A phenylalanine sits beside a methionine and a valine on a helical face of the CRISPR type III-B/RAMP module-associated protein Cmr5, from Acidithiobacillaceae. This face is the target of a 67-residue minibinder. All structures and outcomes here come from computational predictions assessed at the interface, not from measurements.

Target: MKLRQSDIAAQAIKCVERAQRDRQIFAEYGTRANSFPSMIVQVGIAQALGFLRAKSGHGNTLERAYDQYYHDLLELARIAIPEAPSNAEGFYNSVLQAELGEYRRLSQIILDASVWLKRICQGADHKGVEK

Starting binder: MILEFYGRDGKEYDIDLDDFIDMIEYNIKAGMSEERLIDTVEHIAKDNPDNREVAEEIIEKIRKAFS

Folding the sequences together gives this model.
């Protein structure tokens, strides 16, 4: 049992609860959370994060859901990497510039974070149906 | 529709078809090579025959984008 994992899980719950405050946002956020681990393993973390970054925005519901998922994912990853840049652009640039060993470590941390968000969203979606 | 496949790490994954297509379309615009894009989609079909028909449709889309 690792302290970092329980902290990451706790923060994932907070992130999902925050997303649930807007039903339309959460519908899109949950879909992103379900699909994103697969994107990482298929195209690699730099390309997967680039996709999130490009889709993020402040306009329509989908853009806002991508934006919220992207920032939440990086917030979780920063729990395991306290020295990482606090802003999303800086974090993304650090991934692009990472040497191979650090890149692989970042990939695993972000993949694990994405799996937490996926599982929490799936649990939240099931509860929502019951009510 | 959900696409189920094995990742290169040997673990099972799934992805919503519309999300997968969106990701492929993004990577075409972002400059991923035709060969790499087709390899990504072929990987999905190789490990799960149920994905073959959809994978061929996506590969055709990729080829048209580069023609």
């Amino acid at each position: 049992m690792k302290l970092r994992q329980s902290d990451i899980a706790a923060q994932a719950i907070k992130c999902v609860e925050r997303a649930q405050r807007d039903r339309q946002i959460f519908a899109e956020y949950g879909t992103r959370a379900n699909s994103f681990p697969s994107m990482i393993v298929q195209v690699g973390i730099a390309q997967a994060l680039g996709f999130l970054r490009a889709k993020s925005g402040h306009g329509n519901t989908l853009e806002r859901a991508y934006d919220q998922y992207y920032h939440d994912l990086l917030e979780l990853a920063r729990i395991a990497i306290p020295e990482a840049p606090s802003n999303a652009e800086g974090f993304y640039n650090s991934v692009l510039q990472a040497e191979l060993g650090e890149y692989r470590r970042l990939s695993q941390i972000i993949l694990d974070a994405s799996v937490w968000l996926k599982r929490i969203c799936q649990g939240a979606d099931h509860k929502g149906v019951e009510k | 529709m959900i696409l189920e496949f094995y990742g290169r790490d040997g673990k099972e994954y799934d992805i919503d078809l519309d999300d997968f297509i969106d990701m492929i379309e993004y990577n075409i615009k972002a400059g991923m090579s035709e060969e790499r894009l087709i390899d990504t989609v072929e990987h999905i079909a190789k490990d799960n025959p149920d994905n073959r028909e959809v994978a061929e449709e996506i590969i055709e889309k990729i080829r048209k984008a580069f023609s």

Each trial edits the working design, the best binder so far, and is compared with it.

## Trial 1: Position 14

Problem: What does serine in place of Asp14 do on the binder's second strand?

Solution: The modelled interaction gets stronger, and the edit is kept. Position 14 trades a salt bridge with the target's Lys118 for a hydrogen bond to Asn34, while its backbone still bonds to Ser38. A small, neutral polar group may suit this spot.

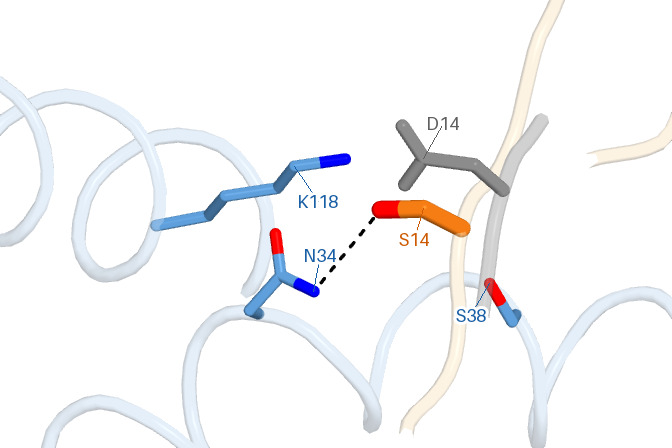
Serine replacing Asp14 near target Asn34, Ser38 and Lys118, with the old side chain gray, the new orange and target residues blue. Dashes in these pictures mark polar contacts in a single prediction; the text goes by what most predictions agree on, which may be fewer bonds.

## Trial 2: Positions 13 and 14

Problem: What follows from serine in place of Tyr13 and tyrosine in place of Ser14?

Solution: The pair is predicted to be strongly deleterious, and the binder cannot be placed reliably. Tyr13 had covered the target's Pro37, Ser38 and Val41, and a ring one position along probably cannot substitute.

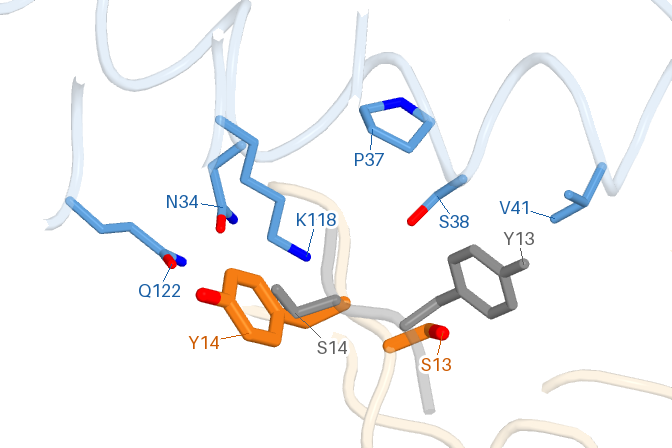
Ser13 and Tyr14, overlaid on the earlier pose, near target Asn34, Pro37, Ser38 and Val41.

## Trial 3: Positions 5 and 40

Problem: How does the binder fare with valine in place of Phe5, on its first strand, and aspartate in place of Thr40, on its second helix?

Solution: It is predicted to bind far more weakly, in a different pose. Phe5 and Thr40 both lay against the target's Gln42. Val5 still does, but exchanges Ser38 for Met39, while Asp40 hydrogen-bonds to Gln47. Either edit could drive the move.

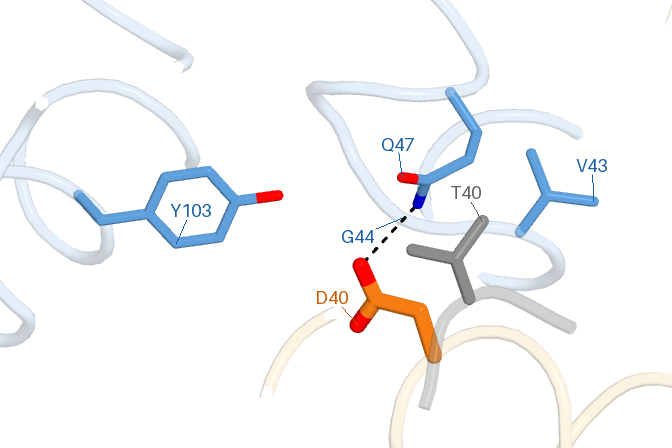
Aspartate replacing Thr40 near target Val43 and Gln47, with the old binder overlaid on the new pose.

## Trial 4: Positions 40 and 43

Problem: What about tyrosine in place of Thr40 and threonine in place of His43, both on the second helix?

Solution: The modelled interaction gets much weaker. Tyr40 reaches the target's Val43 as well as Gln42, and Thr43 rests on Gln42, which histidine only grazed. These added contacts leave the loss unexplained.

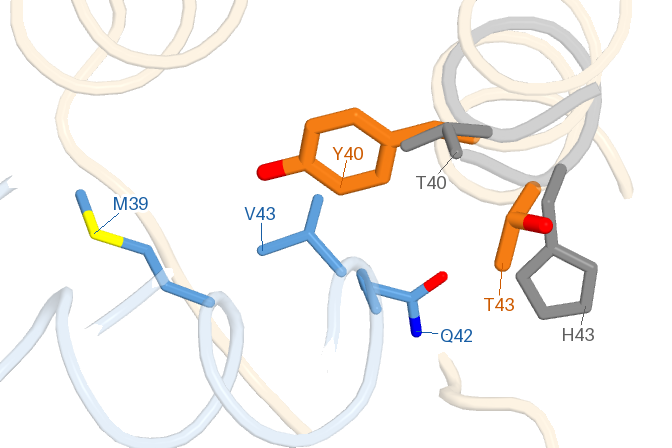
Tyr40 and Thr43 replacing threonine and histidine near target Gln42 and Val43.

## Trial 5: Positions 14 and 15

Problem: What happens on the second strand with aspartate in place of Ser14 and methionine in place of Ile15?

Solution: Predicted binding is far weaker. Asp14 keeps serine's hydrogen bonds without regaining the salt bridge, and Met15 touches the target's Ser35, Ser38 and Met39, as isoleucine did. The binder's Phe5 loses target Ser38, perhaps because the strands settle differently.

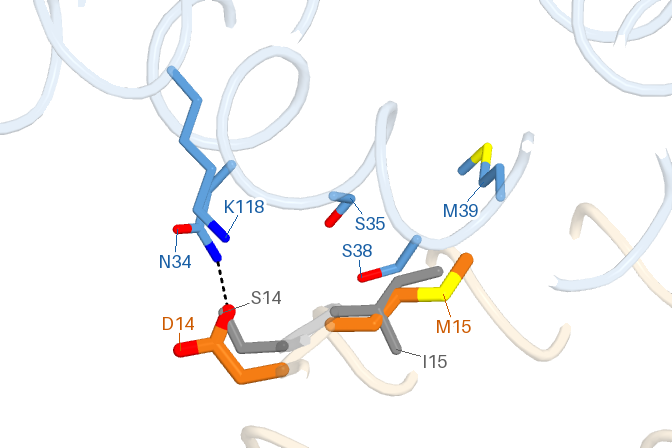
Asp14 and Met15 replacing serine and isoleucine near target Asn34, Ser35, Ser38 and Met39.

## Trial 6: Positions 16 and 19

Problem: What comes of proline in place of Asp16, on the second strand, and glutamate in place of Asp19, on the first helix?

Solution: The pair is predicted to be deleterious. Glu19 keeps aspartate's links to the target's Arg32, Ser35 and Tyr66 and reaches Phe51. Proline, lacking an amide hydrogen, stays on target Thr31 but drops the backbone bond to Ser35. The binder's Ser14 and Ile15 also lose target Ser38, suggesting a loosened strand.

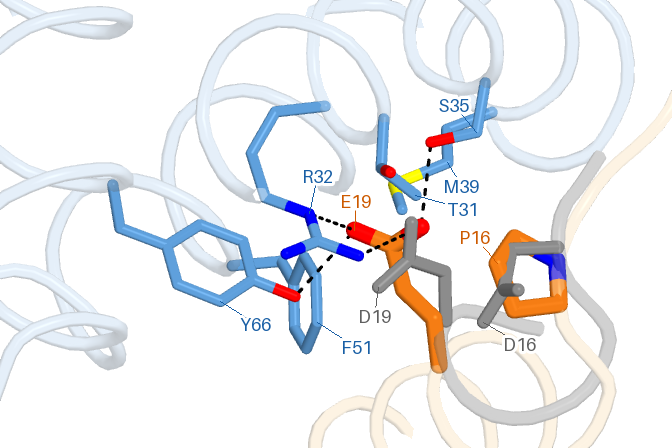
Pro16 and Glu19 replacing aspartates near target Thr31, Arg32, Ser35 and Phe51.

## Trial 7: Positions 15 and 40

Problem: What is the effect of methionine in place of Ile15 with isoleucine in place of Thr40?

Solution: The modelled interaction gets weaker. Met15 retains isoleucine's partners, but Ile40 only brushes the target's Gln42 and Val43. Phe5 again loses target Ser38, and Tyr13 loses Pro37. Flexible methionine may support the strands less well than branched isoleucine.

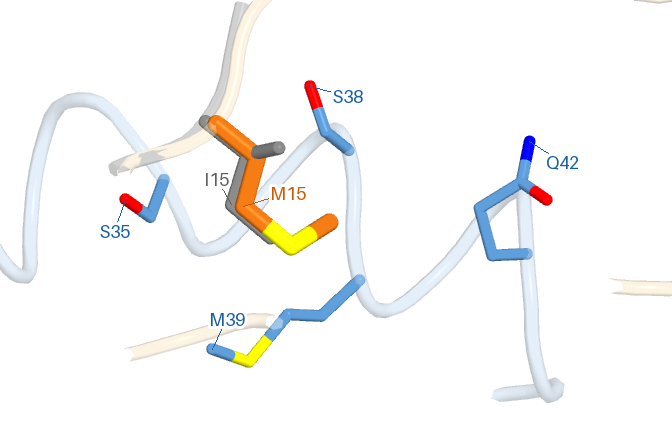
Methionine replacing Ile15 near target Ser35, Ser38 and Met39.

## Trial 8: Positions 23 and 30

Problem: How does the first helix respond to phenylalanine in place of Met23 and threonine in place of Ala30?

Solution: The binder is predicted to bind more tightly, and both edits are kept. Phe23 retains the target's Met39, Val43 and Phe51 and adds Gln47 and Ala48, although Ser14 and Ile15 lose target Ser38 and Asp19 loses Met39. Position 30 makes no lasting contact before or after. A ring filling this largely hydrophobic patch is the likely reason, but neither edit is tested alone.

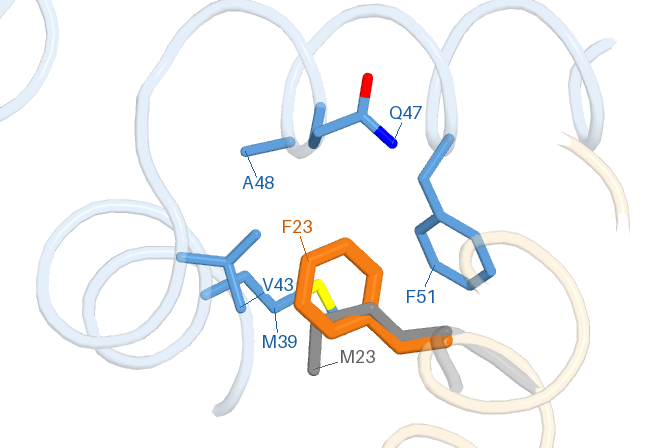
Phenylalanine replacing Met23 among target Met39, Val43, Gln47, Ala48 and Phe51.

## Trial 9: Position 27

Problem: What does serine in place of Asn27 do on the same helix?

Solution: It is predicted to be deleterious. Asparagine only skimmed the target's Val43 and Gln47, whereas serine hydrogen-bonds to Gln47, which the binder's Tyr26 and Met32 now also touch. The contacts do not account for the decline.

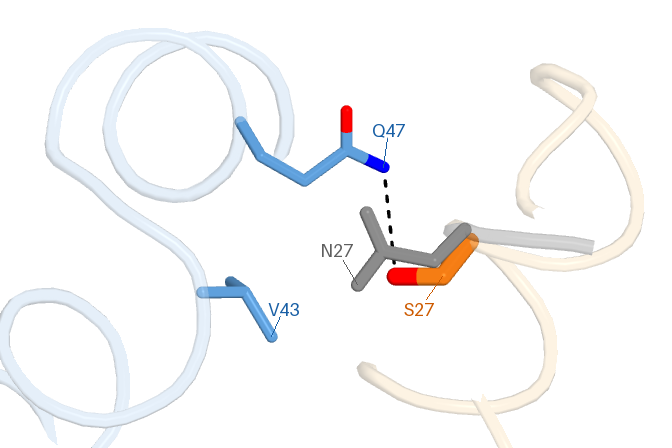
Serine replacing Asn27 near target Val43 and Gln47.

## Trial 10: Positions 13 and 14

Problem: What happens with leucine in place of Tyr13 and tyrosine in place of Ser14?

Solution: Predicted binding is much weaker, with no dependable pose. Leucine is hydrophobic enough for the target's Pro37 and Val41, but lacks a flat ring. As in trial 2, tyrosine may also be too bulky beside target Asn34, so the causes cannot be separated.

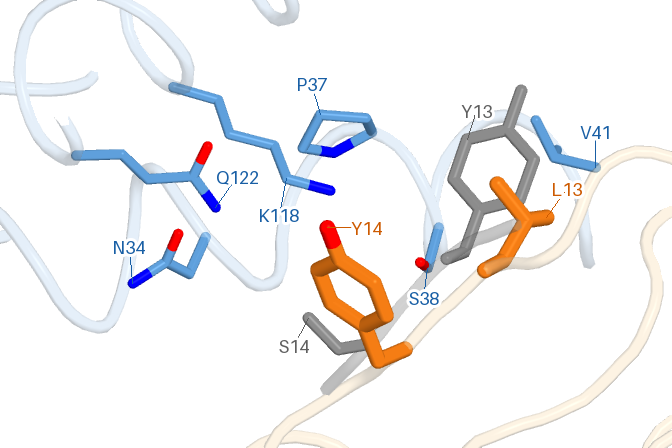
Leu13 and Tyr14, overlaid on the earlier pose, near target Asn34, Pro37, Ser38 and Val41.

## Trial 11: Position 40

Problem: How does isoleucine in place of Thr40 fare alone?

Solution: The modelled interaction gets weaker. Ile40 presses on the target's Gln42, which threonine now only grazes. The binder's Arg36 switches its hydrogen bond from the backbone of target Val43 to that of Gln42, and Phe23 loses Gln47 and Ala48. Extra bulk may disturb the neighbouring fit.

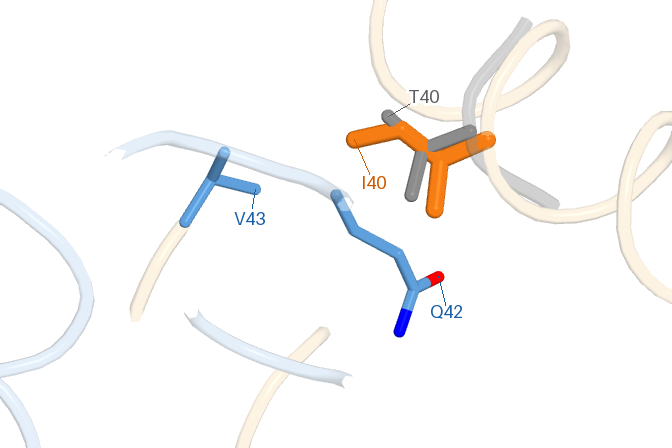
Isoleucine replacing Thr40 near target Gln42 and Val43.

## Trial 12: Position 32

Problem: What about tyrosine in place of Met32, in the loop between the binder's helices?

Solution: This variant is predicted to bind more weakly. Tyr32 keeps the target's Val43 and adds Gln47, but Phe23 loses Gln47 and Arg36 loses its bond to the Val43 backbone. The ring seems to gain contact at its neighbours' expense.

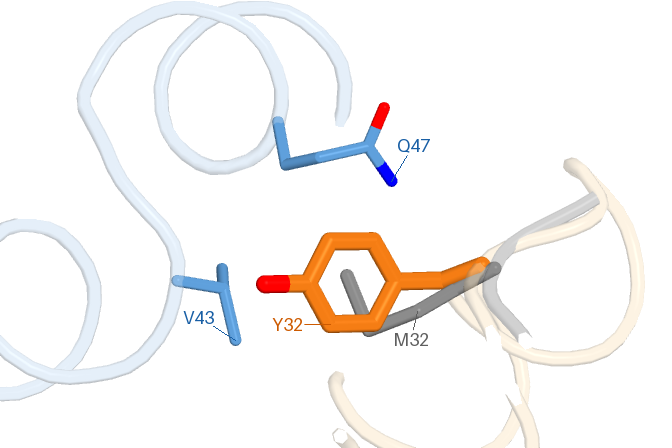
Tyrosine replacing Met32 near target Val43 and Gln47.

## Trial 13: Positions 8 and 32

Problem: What follows from two loop edits, leucine in place of Arg8 and phenylalanine in place of Met32?

Solution: Together they are predicted to be strongly deleterious. Phe32 repeats tyrosine's gains and losses. Arg8 lay against the target's Gln42 and hydrogen-bonded with it, while leucine makes no persistent contact, which plausibly adds to the cost.

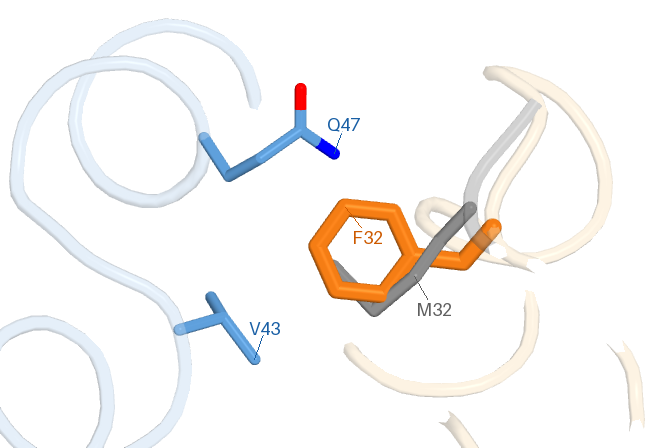
Phenylalanine replacing Met32 near target Val43 and Gln47.

## Trial 14: Positions 13 and 23

Problem: What if a hydroxyl moves, with phenylalanine in place of Tyr13 and tyrosine in place of Phe23?

Solution: The modelled interaction gets far weaker. Phe13 keeps tyrosine's partners, while Tyr23 loses the target's Gln47 and hydrogen-bonds to the Met39 backbone. That bond may not repay burying a polar group, though the edit at 13 could also contribute.

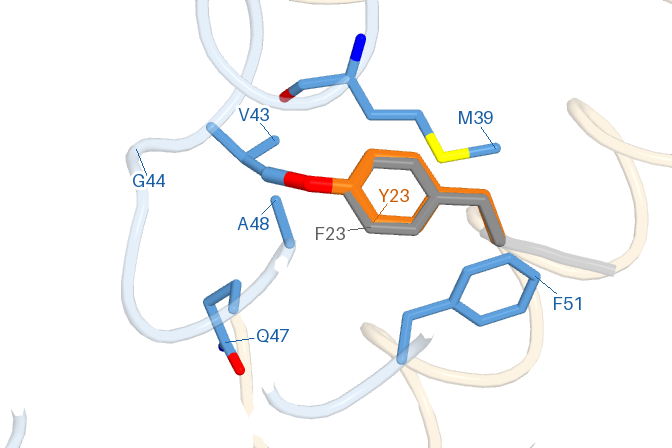
Tyrosine replacing Phe23 among target Met39, Val43, Ala48 and Phe51.

## Trial 15: Positions 16 and 19

Problem: With Phe23 and Thr30 present, what do proline in place of Asp16 and glutamate in place of Asp19 do?

Solution: The pair is now predicted to be beneficial, and is kept. Pro16 again gives up the bond to the target's Ser35, while Glu19 preserves its polar links and adds Met39 and Phe51. Asp9 gains target Val41, though Ile15 loses Met39, Phe23 loses Gln47 and Met32 loses Val43. The Ser38 contacts sacrificed in trial 6 are already gone, which may explain the reversal.

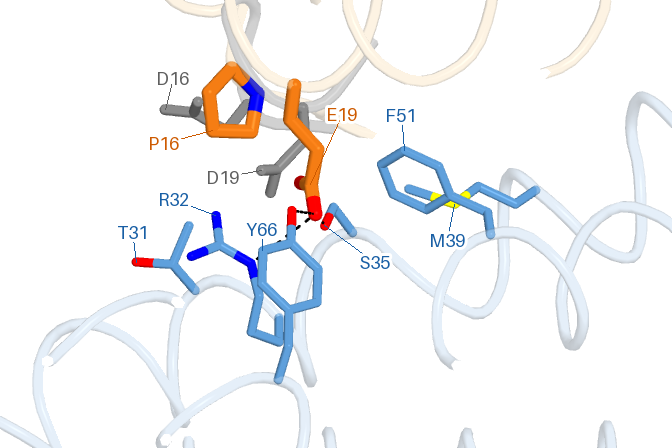
Pro16 and Glu19 replacing aspartates near target Thr31, Arg32, Met39 and Phe51.

## Trial 16: Position 19

Problem: What does lysine in place of Glu19 do?

Solution: The edit is predicted to be strongly deleterious, and no trustworthy pose emerges. Glutamate paired with the target's Arg32 and hydrogen-bonded to Ser35 and Tyr66. A positive charge there probably repels the arginine.

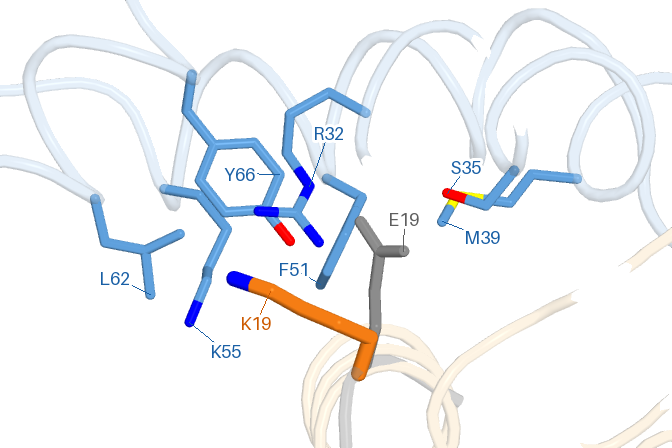
Lysine replacing Glu19, overlaid on the earlier pose, near target Arg32, Ser35 and Tyr66.

## Trial 17: Position 23

Problem: How does isoleucine in place of Phe23 fare?

Solution: The binder is predicted to bind much more weakly, and its pose shifts. Ile23 holds none of the ring's contacts with the target's Met39, Val43, Ala48 and Phe51. Phe5 loses target Ser38, and Arg36 its bond to Val43. Isoleucine probably lacks the reach of methionine or phenylalanine.

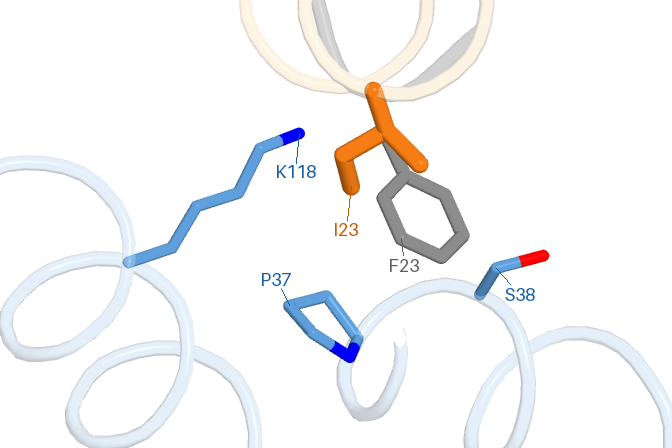
Isoleucine replacing Phe23, with the old binder overlaid on the new pose and target Pro37, Ser38 and Lys118 drawn.

## What the target wants

The best design comes from trial 15 and carries Ser14, Pro16, Glu19, Phe23 and Thr30. It is predicted to bind far more tightly than the starting binder, with a confidently modelled interface.

Final binder: MILEFYGRDGKEYSIPLDEFIDFIEYNIKTGMSEERLIDTVEHIAKDNPDNREVAEEIIEKIRKAFS

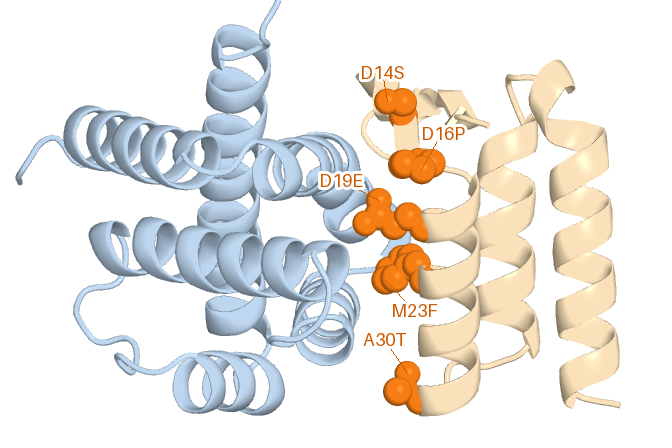
The final complex, with the target pale blue, the binder pale orange and changed side chains as orange spheres.

The predictions favor phenylalanine at binder position 23, against the target's Met39, Val43, Ala48 and Phe51, and an acid at 19 facing Arg32. Glu19 helps alongside Pro16 only once Phe23 and Thr30 are present. On the second strand they favor small, polar Ser14 beside target Asn34, flanked by Tyr13 and Ile15. Binder Phe5 and Arg8 hold target Gln42, and Arg36 bonds to the Val43 backbone. Binder Asp22 and Tyr26, never edited, flank target Phe51.

The predictions disfavor lysine at binder position 19, isoleucine at 23, serine at 27, rings at 32 and extra bulk at 40. Tyrosine at 14 or 23 and methionine at 15 are also suspect, though tested only in pairs. A new contact deserves caution when it costs the neighbours theirs.